# Reading a nanobody interface through its substitutions

The starting design is a nanobody modelled against a GIY-YIG domain-containing protein.

Target sequence: MAYMYMLRCADGTTYVGSTVDLERRIAQHQAGEGAEYTRRRRPVELIHVEEYARLDDAFRREKQVQNWGRAKRLALARGDHETLASASRKRWT

Starting nanobody: QVQLQESGGGLVQAGGSLRLSCAASGSDFDIYTWGWYRQAPGKQREFVAISLNYRTIYAGSVKGRFTISRDNAKNTVYLQMNSLEPEDTAVYYCNVATVEGPYWGQGTQVTVSA

A model of the two together, with the target as the first chain:
Amino acid sequence: MAYMYMLRCADGTTYVGSTVDLERRIAQHQAGEGAEYTRRRRPVELIHVEEYARLDDAFRREKQVQNWGRAKRLALARGDHETLASASRKRWT
Amino acid sequence: QVQLQESGGGLVQAGGSLRLSCAASGSDFDIYTWGWYRQAPGKQREFVAISLNYRTIYAGSVKGRFTISRDNAKNTVYLQMNSLEPEDTAVYYCNVATVEGPYWGQGTQVTVSA
């Protein structure tokens, strides 16, 4: 399994990434061994995760979300998972 | 703005259990993620358990031993810690994600003696 994930940084900004090992990657970010952006903005919090069968798809999603502004990224973390789940249930009923 | 109050920490023998609580209060807050993190002396803060709207994530070192749960009526999240080991000794921090920003509790000490 692969993951697209979003972190909220200490300064309130967001970071978007993808990985095959979510726990290890988040630990790297907290240790300052992840990305330059998050190193100086620790501690970080995990606020959004999407699961994919293939890393390619998680990476494509990462790049898509990285093009979004902060407000749209936070709206995704707050609501899109619930919206996506609701839409799926509506289609099947 | 959100205030977080942790409780339930303390000293416990290895193999024992503790239940941490974190109550959120304040105004104009929409919490969409609750989390427990910990930091041992000389180490970086690490996640322990994260409650997202659609799933729960546990650190590998605590999976099967710790359980995060929430009581929406009380705006409270819990961390049930079973089969505690000395390596679980740390300050445990409650964390919430809101639109206005991240909020962190002040931390509660958990000490597990051999």
């Amino acid at each position: 399994m692969a993951y697209m994930y979003m972190l909220r940084c200490a300064d309130g900004t967001t970071y978007v990434g993808s990985t095959v090992d979510l726990e290890r990657r988040i630990a790297q970010h907290q240790a300052g061994e992840g990305a330059e952006y998050t190193r100086r903005r620790r501690p970080v919090e995990l606020i959004h995760v999407e699961e994919y069968a293939r890393l390619d798809d998680a990476f494509r999603r990462e790049k898509q979300v990285q093009n979004w502004g902060r407000a749209k990224r936070l709206a995704l973390a707050r609501g899109d998972h619930e919206t996506l789940a609701s839409a799926s249930r509506k289609r099947w009923t | 703005q959100v205030q977080l109050q942790e409780s339930g920490g303390g000293l416990v023998q290895a193999g024992g259990s503790l239940r941490l609580s974190c109550a959120a209060s304040g105004s104009d807050f929409d919490i969409y993620t609750w989390g427990w993190y910990r930091q041992a002396p000389g180490k970086q803060r690490e996640f322990v358990a994260i409650s997202l709207n659609y799933r729960t994530i546990y650190a590998g070192s605590v999976k099967g031993r710790f359980t995060i749960s929430r009581d929406n009526a009380k705006n409270t999240v819990y961390l049930q810690m079973n089969s505690l080991e000395p390596e679980d000794t740390a300050v445990y921090y409650c964390n919430v994600a809101t639109v206005e920003g991240p909020y962190w509790g002040q931390g509660t000490q958990v000490t597990v003696s051999a």

Numbering runs sequentially along each chain, not by an antibody scheme. Residues belong to the binder unless marked as the target's. All structures and binding effects here come from computation, not measurement.

The nanobody sits across the target's strands and neighbouring helices. Y37, N95, P102 and W104 surround target E45, while the CDR3 backbone hydrogen-bonds to target R8. In CDR2, L52 rests against target I47 and V49, and R55 forms a salt bridge with target E51. On the helices, CDR1's Y32 meets target A77 and R78, and framework F47 meets target E23 and I26.

Each mutant is made from, and compared with, the best design so far.

## Y54R and T98W

Problem: Rate Y54R with T98W: helps, hurts, or neutral?

Solution: Hurts, by prediction. Position 54 in CDR2 has no stable contact either way, and W98 keeps the backbone hydrogen bond to target R8. V99 gains target L74, but contacts with target P43, I47 and A77 disappear. Neither substitution can be blamed alone.

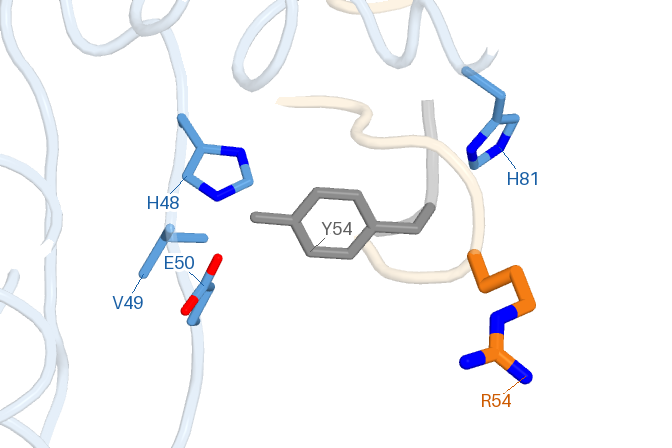
Y54R near target H48, V49, E50 and H81, with the old side chain gray, the new one orange and target residues blue. These views use one predicted model apiece and draw its polar contacts as dashes; only those that persist from model to model count as bonds in the text.

## N95Y

Problem: True or false: N95Y weakens binding.

Solution: True, predicted binding becomes much weaker. N95 in CDR3 hydrogen-bonds to target E45, whereas the mutant cannot be placed reliably. A tyrosine ring probably overcrowds this polar site.

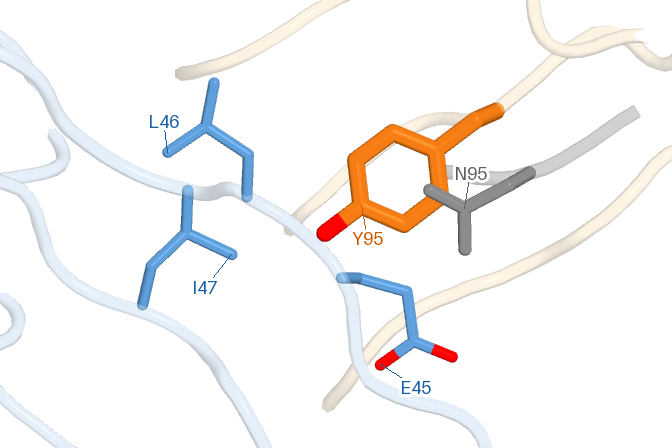
N95Y beside target E45, L46 and I47.

## L52G

Problem: Is L52G a help, a hindrance, or neither?

Solution: A large predicted hindrance. Glycine removes the side chain lying against target I47 and V49, and no dependable binding arrangement emerges. That hydrophobic contact seems important.

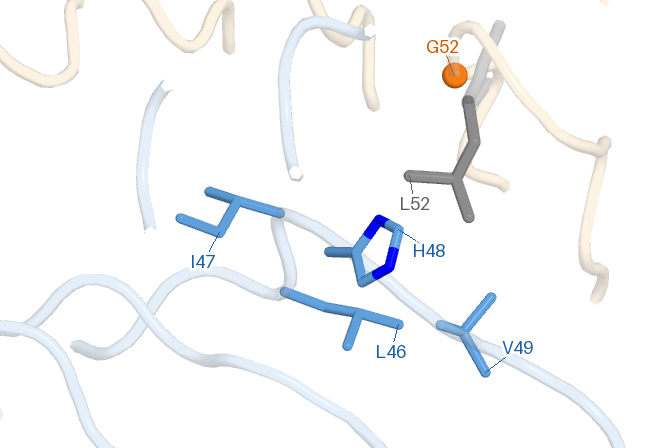
L52G beside target L46, I47, H48 and V49.

## T33K and P102R

Problem: How would T33K with P102R change the interaction?

Solution: It is expected to weaken greatly. T33 grazes target L46 and I47, and P102 lies against target R8 and E45. The mutant's placement is uncertain; long, positive side chains may crowd the interface or repel target R8.

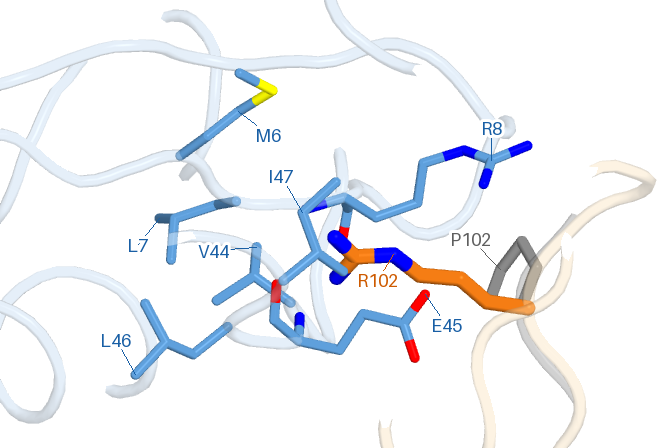
P102R laid onto the earlier design's pose, near target R8, V44 and E45.

## R55N and P102Y

Problem: Rate R55N with P102Y: helps, hurts, or neutral?

Solution: Hurts, in the model. Asparagine cannot make the salt bridge to target E51, and tyrosine adds bulk beside target R8 and E45. Either could matter, but the new contacts cannot be trusted.

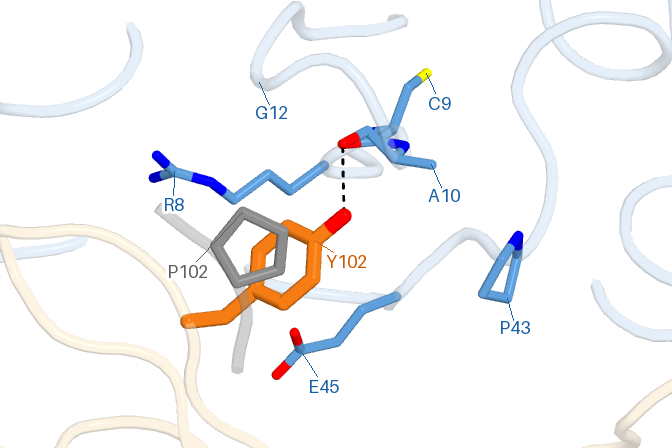
P102Y near target R8, P43 and E45.

## E100M

Problem: True or false: E100M weakens binding.

Solution: False; predicted binding barely shifts. Either CDR3 residue only brushes target R8. Y54 gains a hydrogen bond to target H48, while Y37 loses its packing against target E45. The starting design stays.

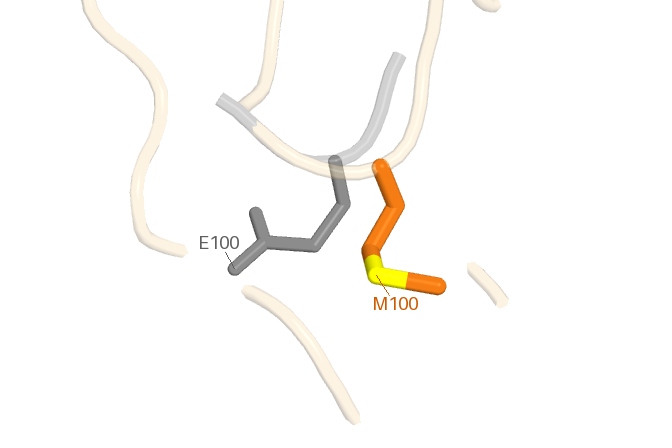
E100M, with no target residue close enough to draw.

## R55F

Problem: What is your verdict on R55F: help, hindrance, or neither?

Solution: A predicted help. Phenylalanine trades the salt bridge for packing against target Y3, V49 and E51, suggesting that this partly hydrophobic patch suits a ring better than a charge. T33 also replaces Y37 in hydrogen-bonding to the backbone of target L46. R55F is carried forward.

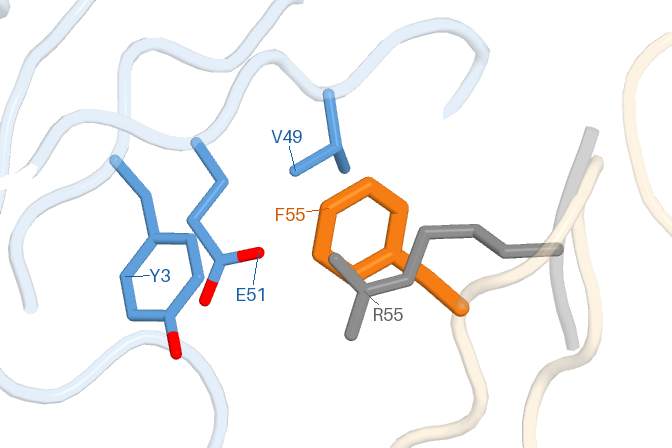
R55F beside target Y3, V49 and E51.

## V99E

Problem: How would V99E change the interaction?

Solution: It is predicted to weaken sharply. V99 in CDR3 leans against target R78, and the mutant has no reliable placement. Although glutamate could pair with arginine, the site apparently prefers compact, nonpolar packing.

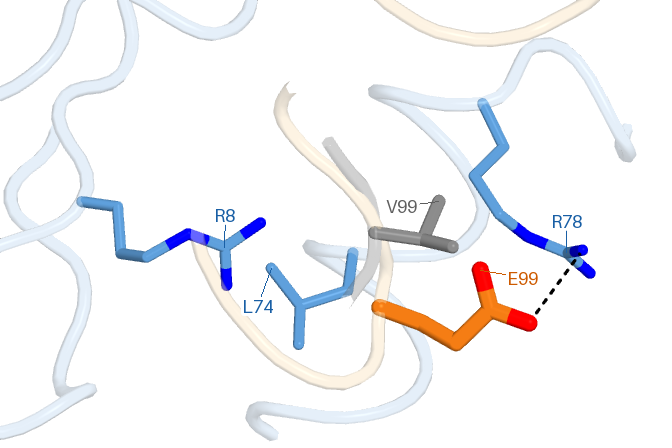
V99E near target R8, L74 and R78.

## G101D

Problem: Rate G101D: helps, hurts, or neutral?

Solution: Hurts badly, by prediction. Both residues only skim target R8, and T33 loses contact with target I47. These changes explain little; CDR3 may need glycine's backbone freedom.

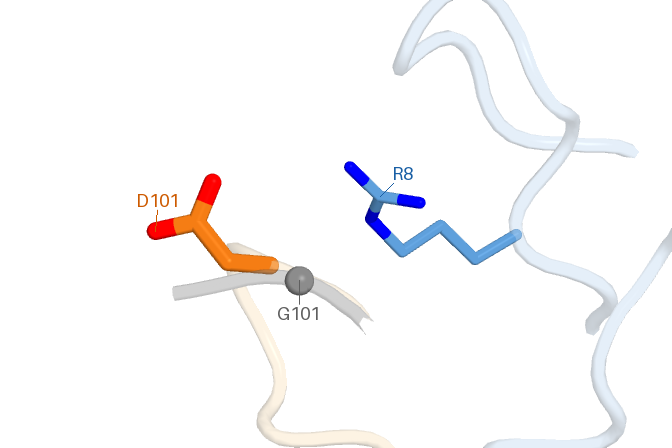
G101D beside target R8.

## P102I

Problem: True or false: P102I weakens binding.

Solution: False, modelled binding becomes stronger. In the best design so far, proline only grazes target R8 and E45. Isoleucine settles against target V44 and E45, probably filling the space better. T33 also gains packing, and Y37 a hydrogen bond, with target E45. P102I is kept alongside R55F.

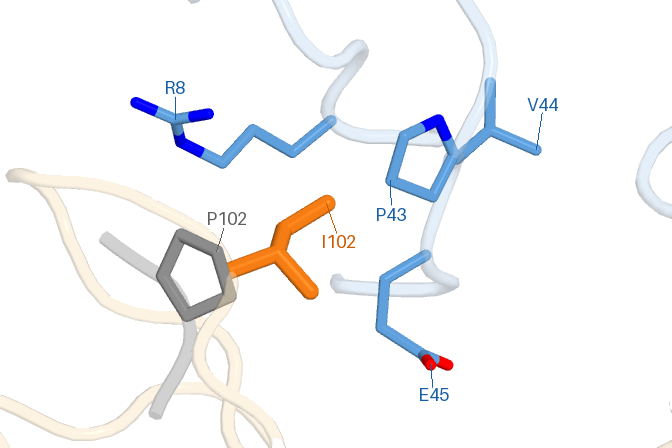
P102I near target R8, P43, V44 and E45.

## F55L and I57F

Problem: Is F55L with I57F a help, a hindrance, or neither?

Solution: A large computed hindrance. F55 covers target Y3, L22, V49 and E51, of which leucine retains only V49. F57 keeps target L22 and E23 and adds target L46 and V49. Losing the ring at 55 may outweigh those gains, though the effects are not separated.

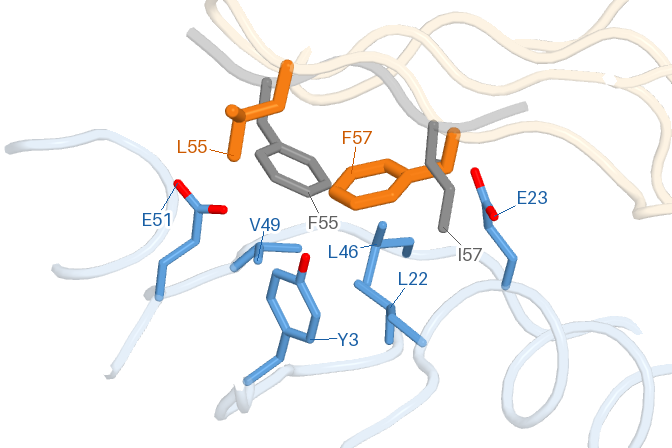
F55L and I57F near target Y3, L22, E23, L46, V49 and E51.

## L52F and F55N

Problem: How would L52F with F55N change the interaction?

Solution: It is expected to weaken greatly. F52 adds target V49 to leucine's contacts, but N55 leaves the patch around target Y3 and finds no lasting partner. That loss is a plausible cost, although either substitution could be responsible.

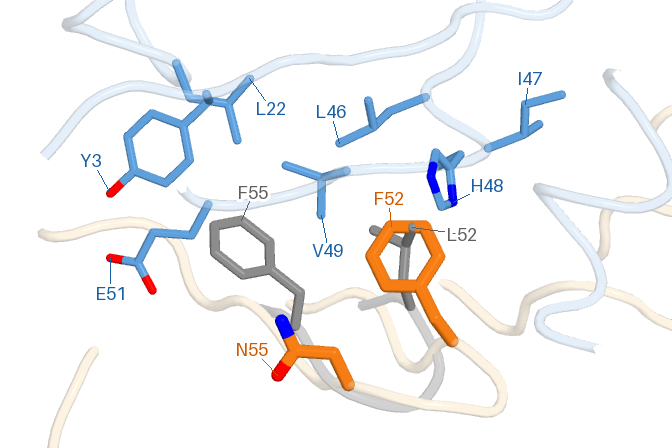
L52F and F55N near target Y3, L22, I47, V49 and E51.

## I50N and G101P

Problem: Rate I50N with G101P: helps, hurts, or neutral?

Solution: Hurts greatly, in the model. I50 in CDR2 rests on target L46, which asparagine hardly reaches, and P101 loses glycine's faint contact with target R8. The nanobody shifts position. Lost hydrophobic packing and a stiffer CDR3 could both contribute.

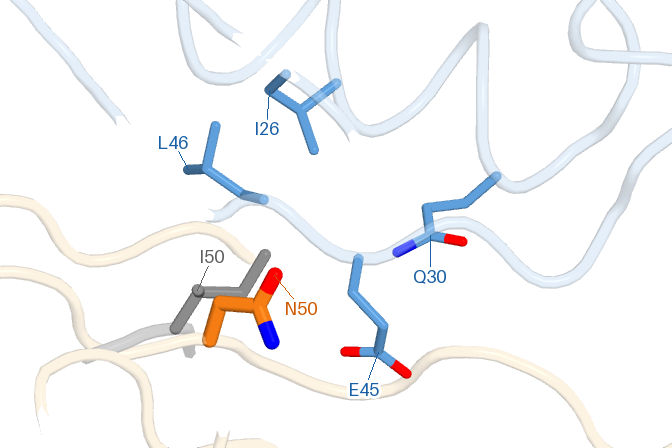
I50N near target I26, Q30, E45 and L46.

## T98D

Problem: True or false: T98D weakens binding.

Solution: True, computed binding becomes far weaker. The backbone hydrogen bond to target R8 fades to a glancing contact, with no salt bridge replacing it. Aspartate may disturb the loop shape that presents this backbone.

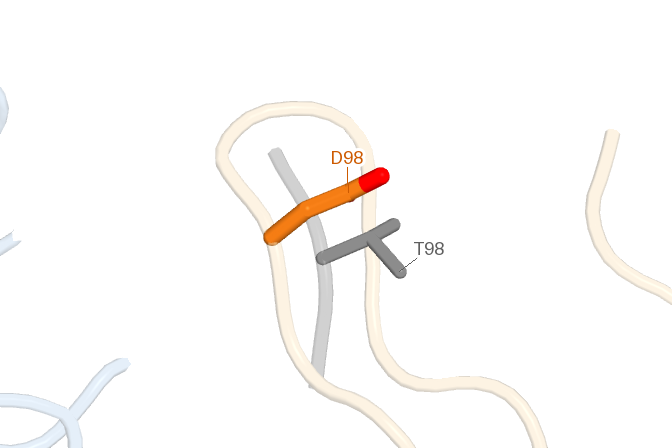
T98D, with no target residue within drawing range.

## Y54T

Problem: Your verdict on Y54T: help, hindrance, or neither?

Solution: A predicted hindrance. Neither residue touches the target consistently, so direct contacts do not explain it. Elsewhere, L52 gains target V49 and I50 loses target L46.

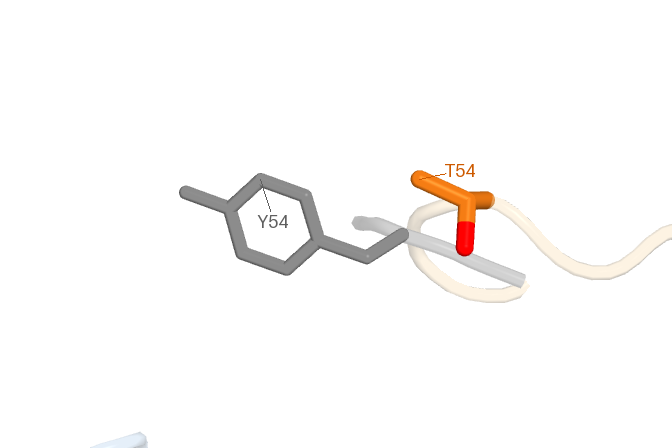
Y54T, with no target residue near enough to show.

## E100D

Problem: How would E100D change the interaction?

Solution: By prediction, it likely wouldn't. Both residues hydrogen-bond to target R8 through their backbone, which may be why a shorter side chain matters little. E100 stays.

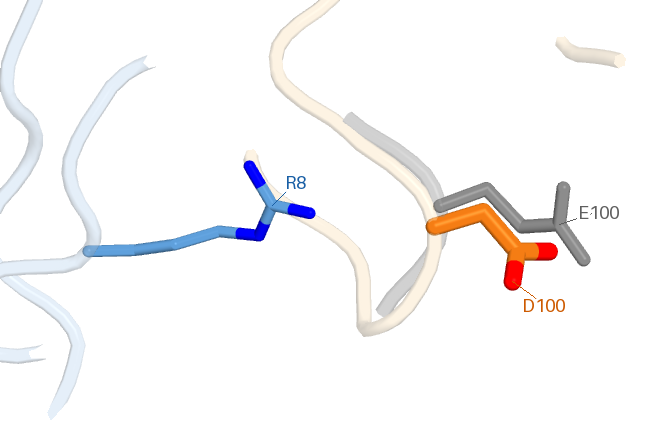
E100D beside target R8.

## L52F

Problem: Rate L52F alone: helps, hurts, or neutral?

Solution: Hurts severely, as modelled, even with F55 present. The ring keeps target L46, I47 and H48 and adds target V49. However, F47 loses target E23, I50 loses target L46, and T98 loses its hydrogen bond to target R8. The extra bulk may unseat other parts of the interface.

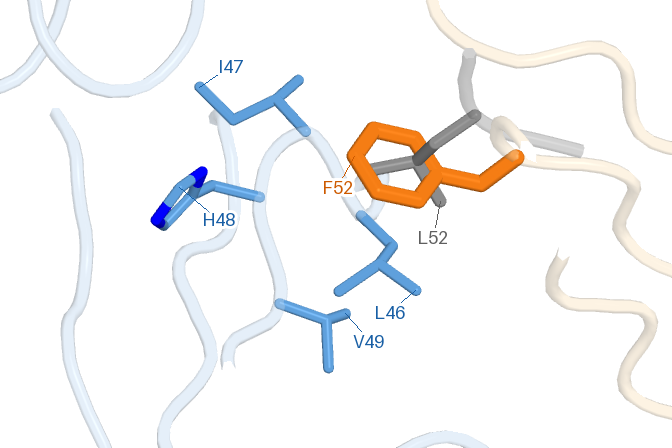
L52F beside target L46, I47, H48 and V49.

## D28V and Y32L

Problem: True or false: D28V with Y32L weakens binding.

Solution: False, predicted binding strengthens. In CDR1, position 28 has no lasting contact either way, while L32 keeps target I47 and R78 but gives up target A77. V99 regains target R78. The smaller leucine may let the loops settle better, but neither substitution can take sole credit. Both are kept.

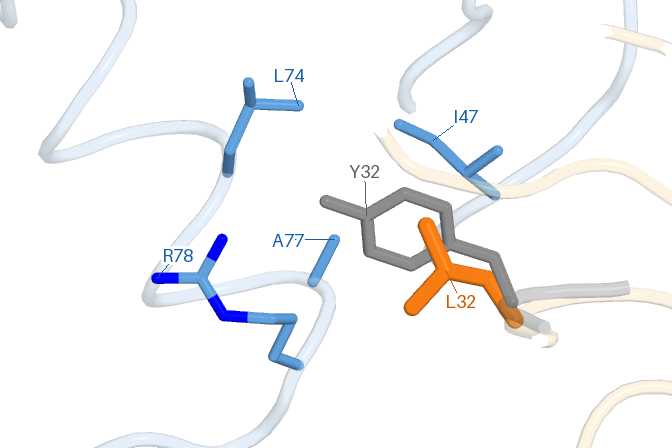
Y32L near target I47, L74, A77 and R78.

## A97K

Problem: Is A97K a help, a hindrance, or neither?

Solution: A large predicted hindrance. A97 in CDR3 tucks against target E45, and the mutant finds no convincing fit. Lysine offers a complementary charge but probably lacks room.

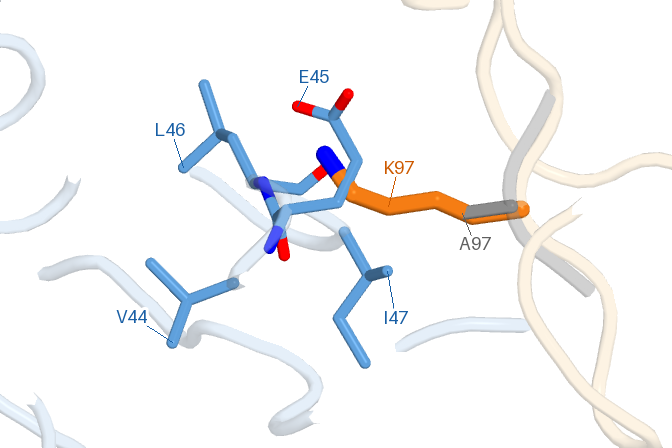
A97K laid onto the earlier design's pose, near target V44, E45, L46 and I47.

## The resulting design

The overall best carries D28V, Y32L, R55F and P102I, and is predicted to bind far better than the start, with a confidently modelled interface.

Final sequence: QVQLQESGGGLVQAGGSLRLSCAASGSVFDILTWGWYRQAPGKQREFVAISLNYFTIYAGSVKGRFTISRDNAKNTVYLQMNSLEPEDTAVYYCNVATVEGIYWGQGTQVTVSA

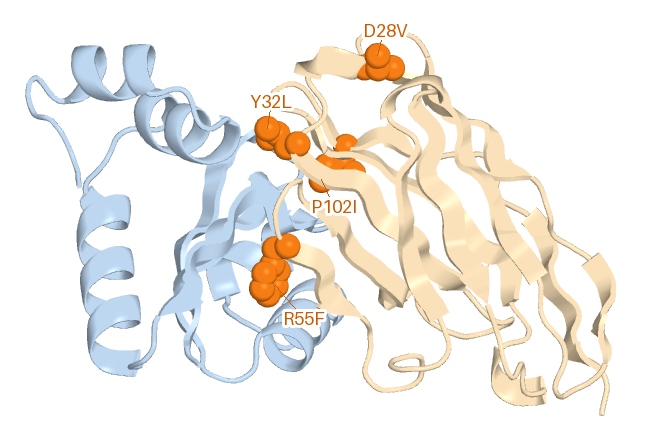
The final complex, with the target pale blue, the binder pale orange and side chains that differ from the start as orange spheres.

## What this target wants

The predictions favor well-sized hydrophobic side chains along the target's strands: an aromatic ring at 55 against target Y3, L22 and V49, leucine at 52 against target L46 to H48, and isoleucine at 102 against target V44 and E45. I50 adds packing against target L46, while L32 and V99 meet target R78. The support for L32 comes only in combination with V28.

They also favor keeping the polar contacts. Y37 and N95 hydrogen-bond to target E45, with a small A97 alongside, and the backbone of residues 98 to 100 holds target R8, next to a flexible G101. In the final model, Y54 hydrogen-bonds to target H48 and K63 pairs with target E23.

The predictions argue against bulk at 95 or 97, glycine or phenylalanine at 52, and acidic side chains at 98, 99 or 101, whereas position 100 tolerates both replacements tried. An opposite charge nearby is not enough to justify a substitution: on this surface, fit appears to matter more.